Reading a minibinder's interface with PatD, substitution by substitution

The starting design is a 91-residue helical minibinder that lays its first two helices against a mostly helical face of PatD, a heterocyst frequency control protein from an unclassified cyanobacterium. The target sequence may cover just one domain of the protein. None of these binders has been made or tested, and every structure and outcome here is a computed prediction.

Target: MVLESQQQIYLTFQQSLQSFQAVYMTDRTSKLAIQPAFQTLRQIFQQQILTLDLDSLDPIEAAKVQSYHTEMNRQLRLMGMDTLFIQTAKQSTIANQRWEQVNDRLNTLIQYCNILLAG

Starting design: SLEQAASMLEQLGEIQLGDKIDLIDRDRRNAGIIGPARARRMVRDHDEEMSRLADELIDNLVRFYNLSEDEKRELKRLKRRLEREARRATQ

Predicted structure:
């Protein structure tokens, strides 16, 4: 779906998502640093993905890629809210529901990267 | 610290502004269907919900960072400033 020269950027972002998932979804007791780690992840997306030049793609493909970027940005915004409340939550029950949502959003984002990489 | 708490509240404000812009863009496309009065009510309801979430986060931040009453008042002032900025940005 994207140029070969752009594939490394999506792969790097996907690896960042997987690393975040491995650190925080496996051991949910490490919530003190989840919000700063999420901000780093969001910065990668904003600086590397949202800045990609899509003009070299066919207009139909460029529109599809832009659609995925828009939805990925929305998922990251919602994860940002989840991680703010996870980091500051007193009650584990409320935090567990938001952990489940974060994991679902991570899986969705990883899947979008697979779709974008598949060409 | 208050600086860290303020940063987190600013991040929530940024998220909420993005959500509000998405709501308004969707509403603008639908204005001929739902009418401007209903559209204004939807935005108002969203603002009220976002204000409630911001208050909840402030309460969490006071506990999490062990903030003083003066520091809590500073966060409340920041919340109001961010809400005013969001209204201006979406006129």
């Amino acid at each position: 779906m994207v140029l070969e020269s752009q594939q490394q950027i999506y792969l790097t972002f996907q690896q960042s998502l997987q690393s975040f998932q491995a650190v925080y979804m496996t051991d949910r007791t490490s919530k003190l640093a989840i919000q700063p780690a999420f901000q780093t992840l969001r910065q990668i997306f904003q600086q590397q993905i949202l800045t990609l030049d899509l003009d070299s793609l066919d207009p139909i493909e460029a529109a599809k890629v832009q659609s995925y970027h828009t939805e990925m940005n929305r998922q990251l915004r919602l994860m940002g809210m989840d991680t703010l409340f996870i980091q500051t939550a007193k009650q584990s029950t409320i935090a567990n529901q938001r952990w489940e949502q974060v994991n679902d959003r991570l899986n969705t984002l990883i899947q979008y990267c697979n779709i974008l990489l598949a060409g | 610290s208050l600086e860290q708490a303020a940063s987190m509240l600013e991040q929530l404000g940024e998220i909420q502004l993005g959500d509000k812009i998405d709501l308004i863009d969707r509403d603008r496309r639908n204005a001929g269907i739902i009418g401007p009065a209903r559209a204004r009510r939807m935005v108002r309801d969203h603002d009220e919900e976002m204000s409630r979430l911001a208050d909840e986060l402030i309460d969490n931040l006071v506990r999490f960072y062990n903030l003083s009453e003066d520091e809590k008042r500073e966060l409340k002032r920041l919340k109001r400033r961010l809400e005013r900025e969001a209204r201006r940005a979406t006129q």

On the binder's first helix, M8, L12 and I15 lie along a largely nonpolar strip that includes the target's G80, M81 and L84. Around them, the binder's Q11 hydrogen-bonds to the target's Q35 and Q39, its E14 forms a salt bridge with the target's R42, and its D19 and D22 both pair with the target's R77. On the second helix, the binder's L53, E56 and L57 gather around the target's F85, while its N60, R63 and F64 meet the target's Q87, T88 and K90.

Each candidate adds substitutions to the running best, initially the starting design, and is compared with it. Substitutions always refer to the binder.

What does E56L/N60H do on the second helix?

Result: The modelled interface deteriorates sharply, and the candidate is dropped. E56 lay against the target's F85 and N60 hydrogen-bonded to the target's T88. Leucine beside an aromatic ring sounds reasonable, but the candidate cannot be placed reliably on the target, so there are no new contacts to show which substitution is responsible.

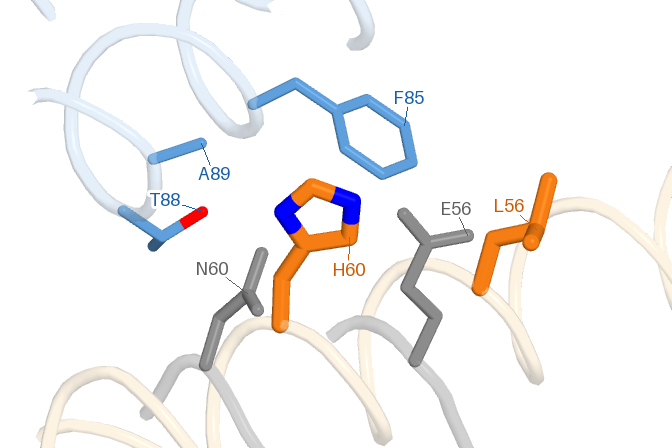
N60H and E56L near the target's F85, T88 and A89, with old side chains in gray, new ones in orange and target residues in blue. These views use one predicted model apiece and draw its polar contacts as dashes; the discussion ignores those that don't recur across predictions.

How does Q11F/N60R fare, with a larger side chain on each helix?

Result: Predicted binding is weaker, so the starting design stays. F11 spreads across the target's Q35, F38, Q39, R42 and L84, but cannot make glutamine's hydrogen bonds. R60 rests against the target's F85 and T88 without asparagine's hydrogen bond to T88. The extra contact may not repay the lost polar pairing.

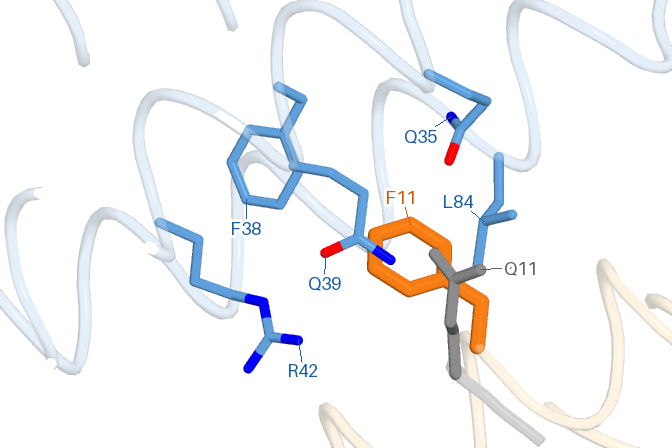
Q11F among the target's Q35, F38, Q39, R42 and L84.

What about Q11N/D19T on the first helix?

Result: Predicted binding is about the same, and neither substitution is kept. The shorter N11 gives up the hydrogen bonds to the target's Q35 and Q39 and only grazes L84, while T19 loses the salt bridge to the target's R77. Elsewhere, the binder's M8, L12 and E14 each lose contact with a partner, and its R26 pairs with the target's E71, though close to the like-charged R74. That new salt bridge may offset some losses, but the original polar contacts at 11 and 19 appear dispensable here.

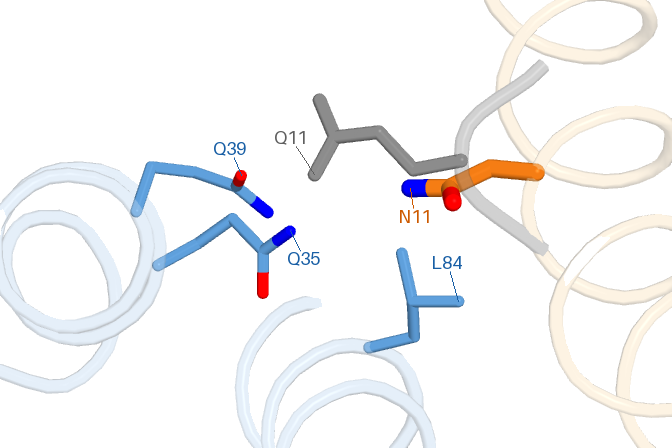
Q11N with the target's Q35, Q39 and L84.

What happens with Q16I/D19E, also on the first helix?

Result: This candidate is predicted to bind much more tightly and becomes the running best. Where D19 paired only with the target's R77, E19 bridges both R74 and R77 and lies against L78. Glutamate's extra methylene plausibly supplies the reach, along with some nonpolar surface. Position 16 has no lasting target contact before or after, which makes D19E the likelier cause, although isoleucine could act indirectly.

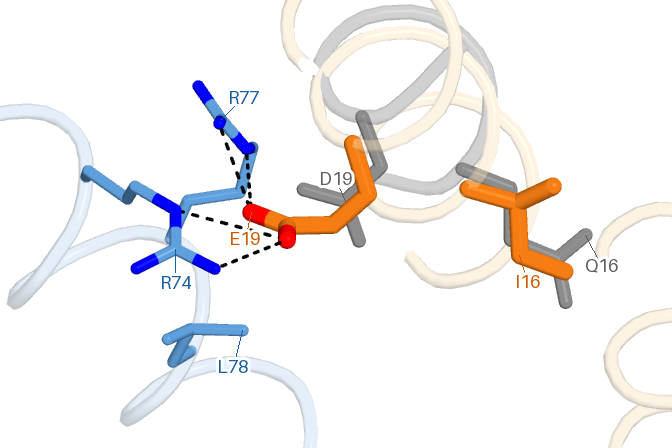
D19E and Q16I with the target's R74, R77 and L78.

How does the second helix take E56A/L61M?

Result: The modelled interface is essentially unchanged, and the pair is set aside. A56 keeps only a glancing contact with the target's F85, and M61 is as marginal against the target's T88 as leucine was. The binder's M8 gains the target's Q87 as its F64 loses it, and its L57 picks up the target's L84. Glutamate at 56 does not seem essential.

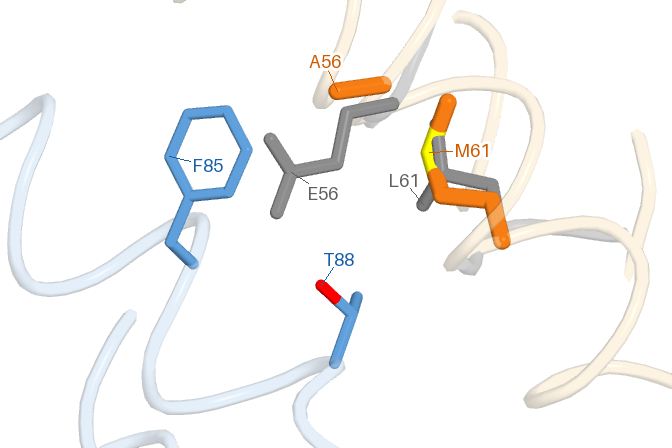
E56A and L61M beside the target's F85 and T88.

What does removing two charges with D22A/R63N do?

Result: Predicted binding holds about level, so the running best stands. A22 loses the salt bridge to the target's R77. N63 still meets the target's K90 but lacks the hydrogen bond arginine made to the backbone of T88. Both interactions seem to contribute little, perhaps because they lie at the ends of the interface, where water competes for polar groups.

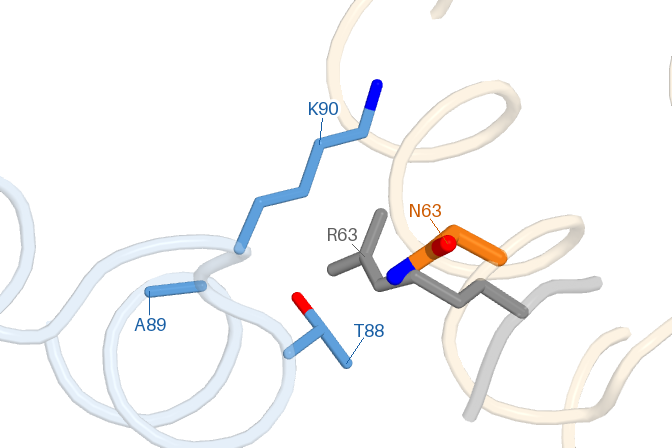
R63N next to the target's T88, A89 and K90.

What if two leucines change, as in L12I/L57N?

Result: Predicted binding is far weaker, and the candidate is discarded. L12 covered the target's M81 and L84, and L57 sat against the target's F85. No dependable binding arrangement emerges for their replacements. Asparagine brings a polar amide to a greasy patch, and isoleucine branches close to the backbone, so either could disturb the fit.

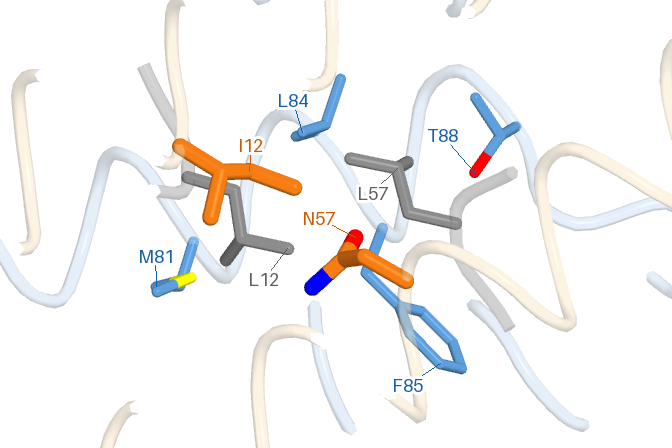
L57N and L12I with the target's M81, L84, F85 and T88.

How does L12V/I15V fare along the first helix?

Result: The modelled interface deteriorates badly, and neither valine is kept. V12 holds the target's M81 but loses L84, and V15 holds the target's R77 and M81 but loses G80. The binder's L53 also comes away from the target's F85. Both side chains remain hydrophobic, so the likely problem is that they no longer fill the space between the helices.

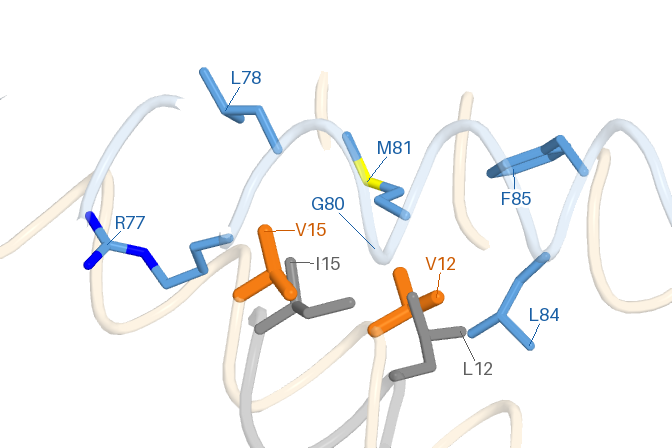
I15V and L12V facing the target's R77, L78, G80, M81, L84 and F85.

And what of I15L/D22Q?

Result: Predicted binding is stronger, making this the running best, with Q16I/D19E carried along. L15 meets the same target residues as isoleucine did, R77, G80 and M81. Q22 trades the salt bridge with the target's R77 for a hydrogen bond and also lies along R74. The binder's L53, N60 and F64 each shed some contact, so the contacts alone do not explain the gain. Leucine's greater comfort in a helix and glutamine's longer reach are both possible contributors.

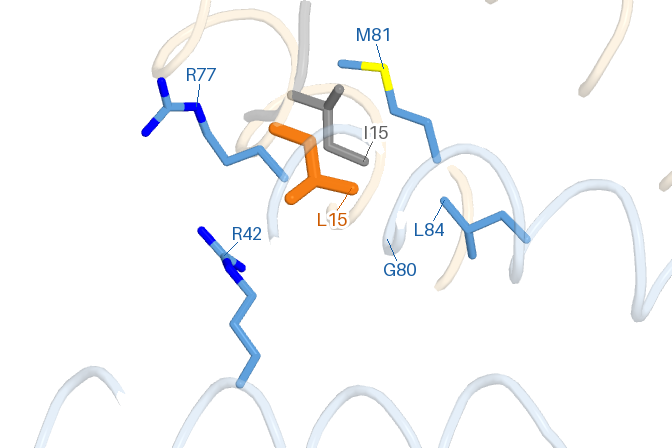
I15L with the target's R42, R77, G80, M81 and L84.

Where does L15Y/Q22D lead?

Result: There is no clear change in predicted binding, and L15 and Q22 stay. Y15 keeps leucine's partners, extends to the target's R42 and L84, and hydrogen-bonds to the target's Q39. D22 restores the salt bridge to the target's R77, which also gains a hydrogen bond from the backbone of the binder's G18. There seems to be room for a ring at 15, though a benefit from one substitution could be masking a cost from the other.

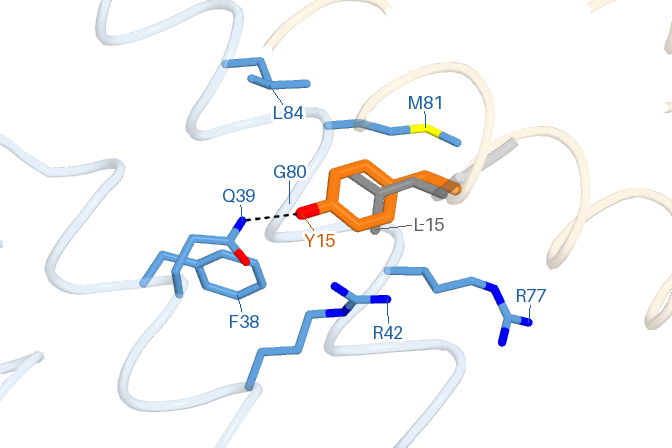
L15Y among the target's F38, Q39, R42, R77, G80, M81 and L84.

What comes of Q22E/D70E, on the first and third helices?

Result: The candidate is predicted to bind about as tightly as the running best and is not adopted. E22 loses glutamine's hydrogen bond and merely brushes the target's T70, R74 and R77. The binder's position 70 has no persistent contact in either form, while its F64 picks up the target's L32. Placing an acid near arginines does not guarantee a salt bridge.

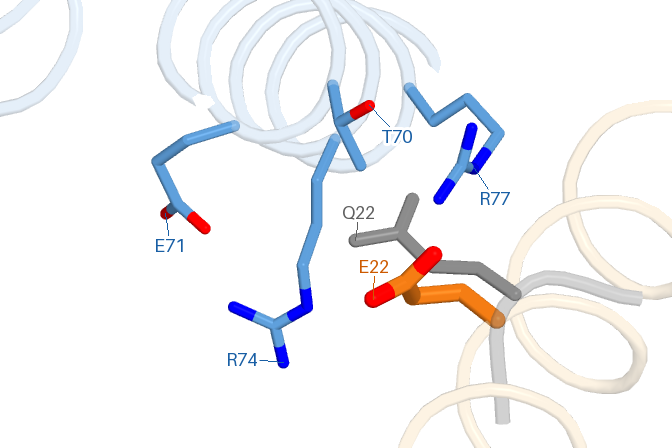
Q22E near the target's T70, E71, R74 and R77.

How about L57I/R63N on the second helix?

Result: Predicted binding is much weaker, so the pair is dropped. L57 rested on the target's L84 and F85 and R63 only skimmed the target's K90, but the candidate has no trustworthy placement. R63N was tolerated earlier alongside D22A, which points suspicion at L57I. Isoleucine is as hydrophobic as leucine, so its branching near the backbone may be what this site resists.

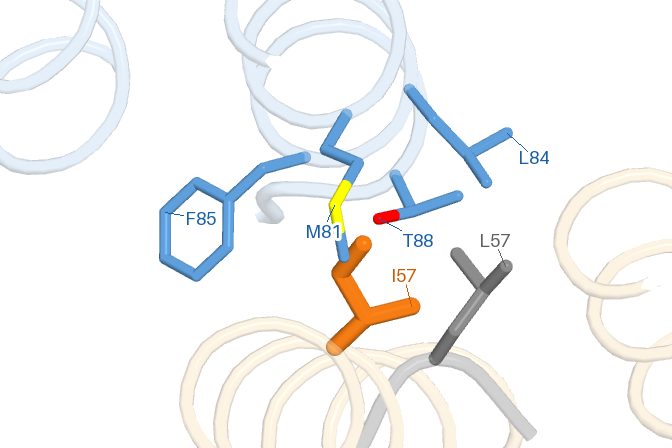
L57I with the target's M81, L84, F85 and T88.

What does L15M/E56W bring?

Result: The modelled interface deteriorates severely, leaving the running best in place. The contacts of L15 with the target's R77, G80 and M81, and of E56 with the target's F85, give way to an uncertain complex. Position 15 has accommodated tyrosine, whereas E56L also appeared in a candidate that could not be placed. A bulky hydrophobe at 56 is therefore a suspect, though it was never tried alone.

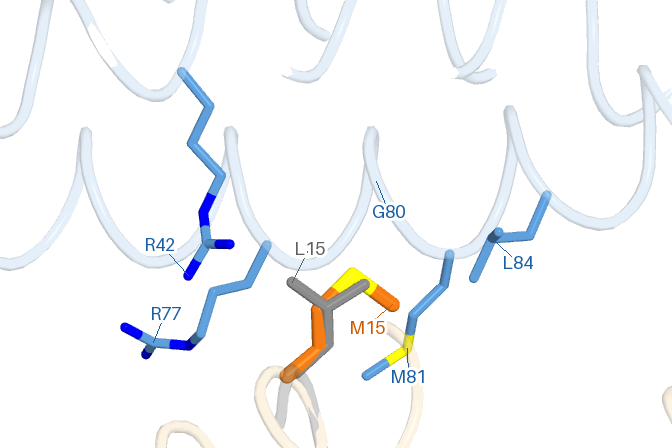
L15M, laid onto the earlier design's pose, with the target's R42, R77, G80, M81 and L84.

What happens under E19Q/L57F?

Result: The modelled interface improves, and both substitutions join the running best. Q19 gives up glutamate's salt bridges but lies along the target's R74, R77 and L78 and hydrogen-bonds to R77, suggesting that reach matters more here than charge. F57 keeps the target's L84 and F85 and adds T88, a broad patch that should suit a flat ring. The binder's Q22 also gains a hydrogen bond to the backbone of the target's T70.

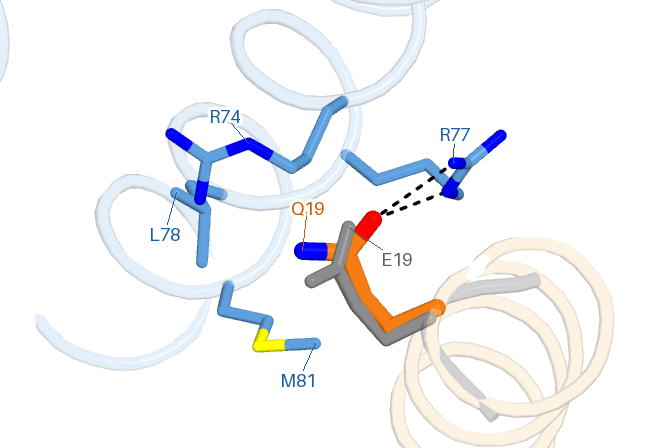
E19Q with the target's R74, R77, L78 and M81.

How does F57L/R63E compare?

Result: Predicted binding stays much the same, so F57 and R63 remain. L57 touches the target's F85 but loses L84 and T88. E63 forms a salt bridge with the target's K90, replacing arginine's faint contact with that like-charged residue. The two effects may cancel, or both may be small, so phenylalanine's advantage over leucine is unsettled.

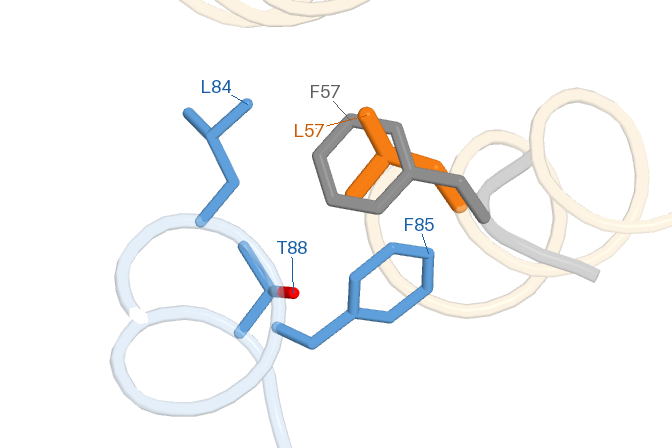
F57L beside the target's L84, F85 and T88.

What is the effect of M8L/L15A on the first helix?

Result: This candidate is predicted to bind far more weakly and is discarded. L8 only grazes the target's L84, Q87 and T88, where methionine sat snugly. A15 keeps the target's M81 but loses R77 and G80. The binder's I16 now meets the target's M81, and its E14 loses the salt bridge to the target's R42. As with the valines, shorter side chains probably leave this strip underfilled.

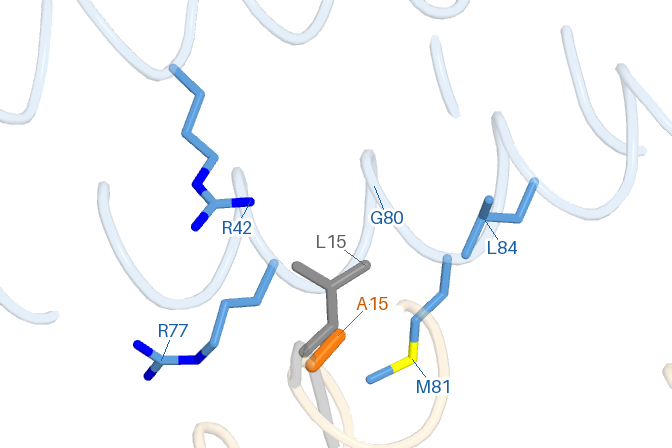
L15A with the target's R42, R77, G80, M81 and L84.

The best design overall carries I15L/Q16I/D19Q/D22Q/L57F. Its interface is modelled with confidence, and it is predicted to bind much more tightly than the starting design.

Final design: SLEQAASMLEQLGELILGQKIQLIDRDRRNAGIIGPARARRMVRDHDEEMSRLADEFIDNLVRFYNLSEDEKRELKRLKRRLEREARRATQ

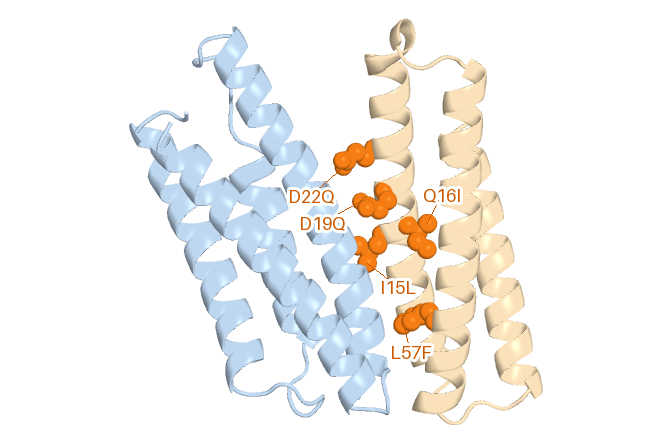
The final complex, with the target in pale blue, the binder in pale orange and the side chains that differ from the start as orange spheres.

What does PatD want from a binder? Since substitutions came in pairs, the lessons for single positions are inferences. The predictions favor full coverage of the target's G80, M81, L84, F85 and T88, with methionine at binder position 8, leucine at 12 and 15, and phenylalanine or leucine at 57, supported by L53. Tyrosine also fits at 15. Facing the target's R74, R77 and L78, they favor a long polar side chain at binder position 19, either glutamine or glutamate. Glutamine works at 22, although that position and 63 are forgiving. The best design also retains Q11 and E14, which pair with the target's Q35 and R42.

The predictions argue against shortening the side chains at binder positions 8, 12 and 15, and against asparagine or isoleucine at 57. Bulky replacements at 56 and 60 also deserve caution. Above all, they favor side chains with the length and shape to fill the central nonpolar patch over additional salt bridges at its rim.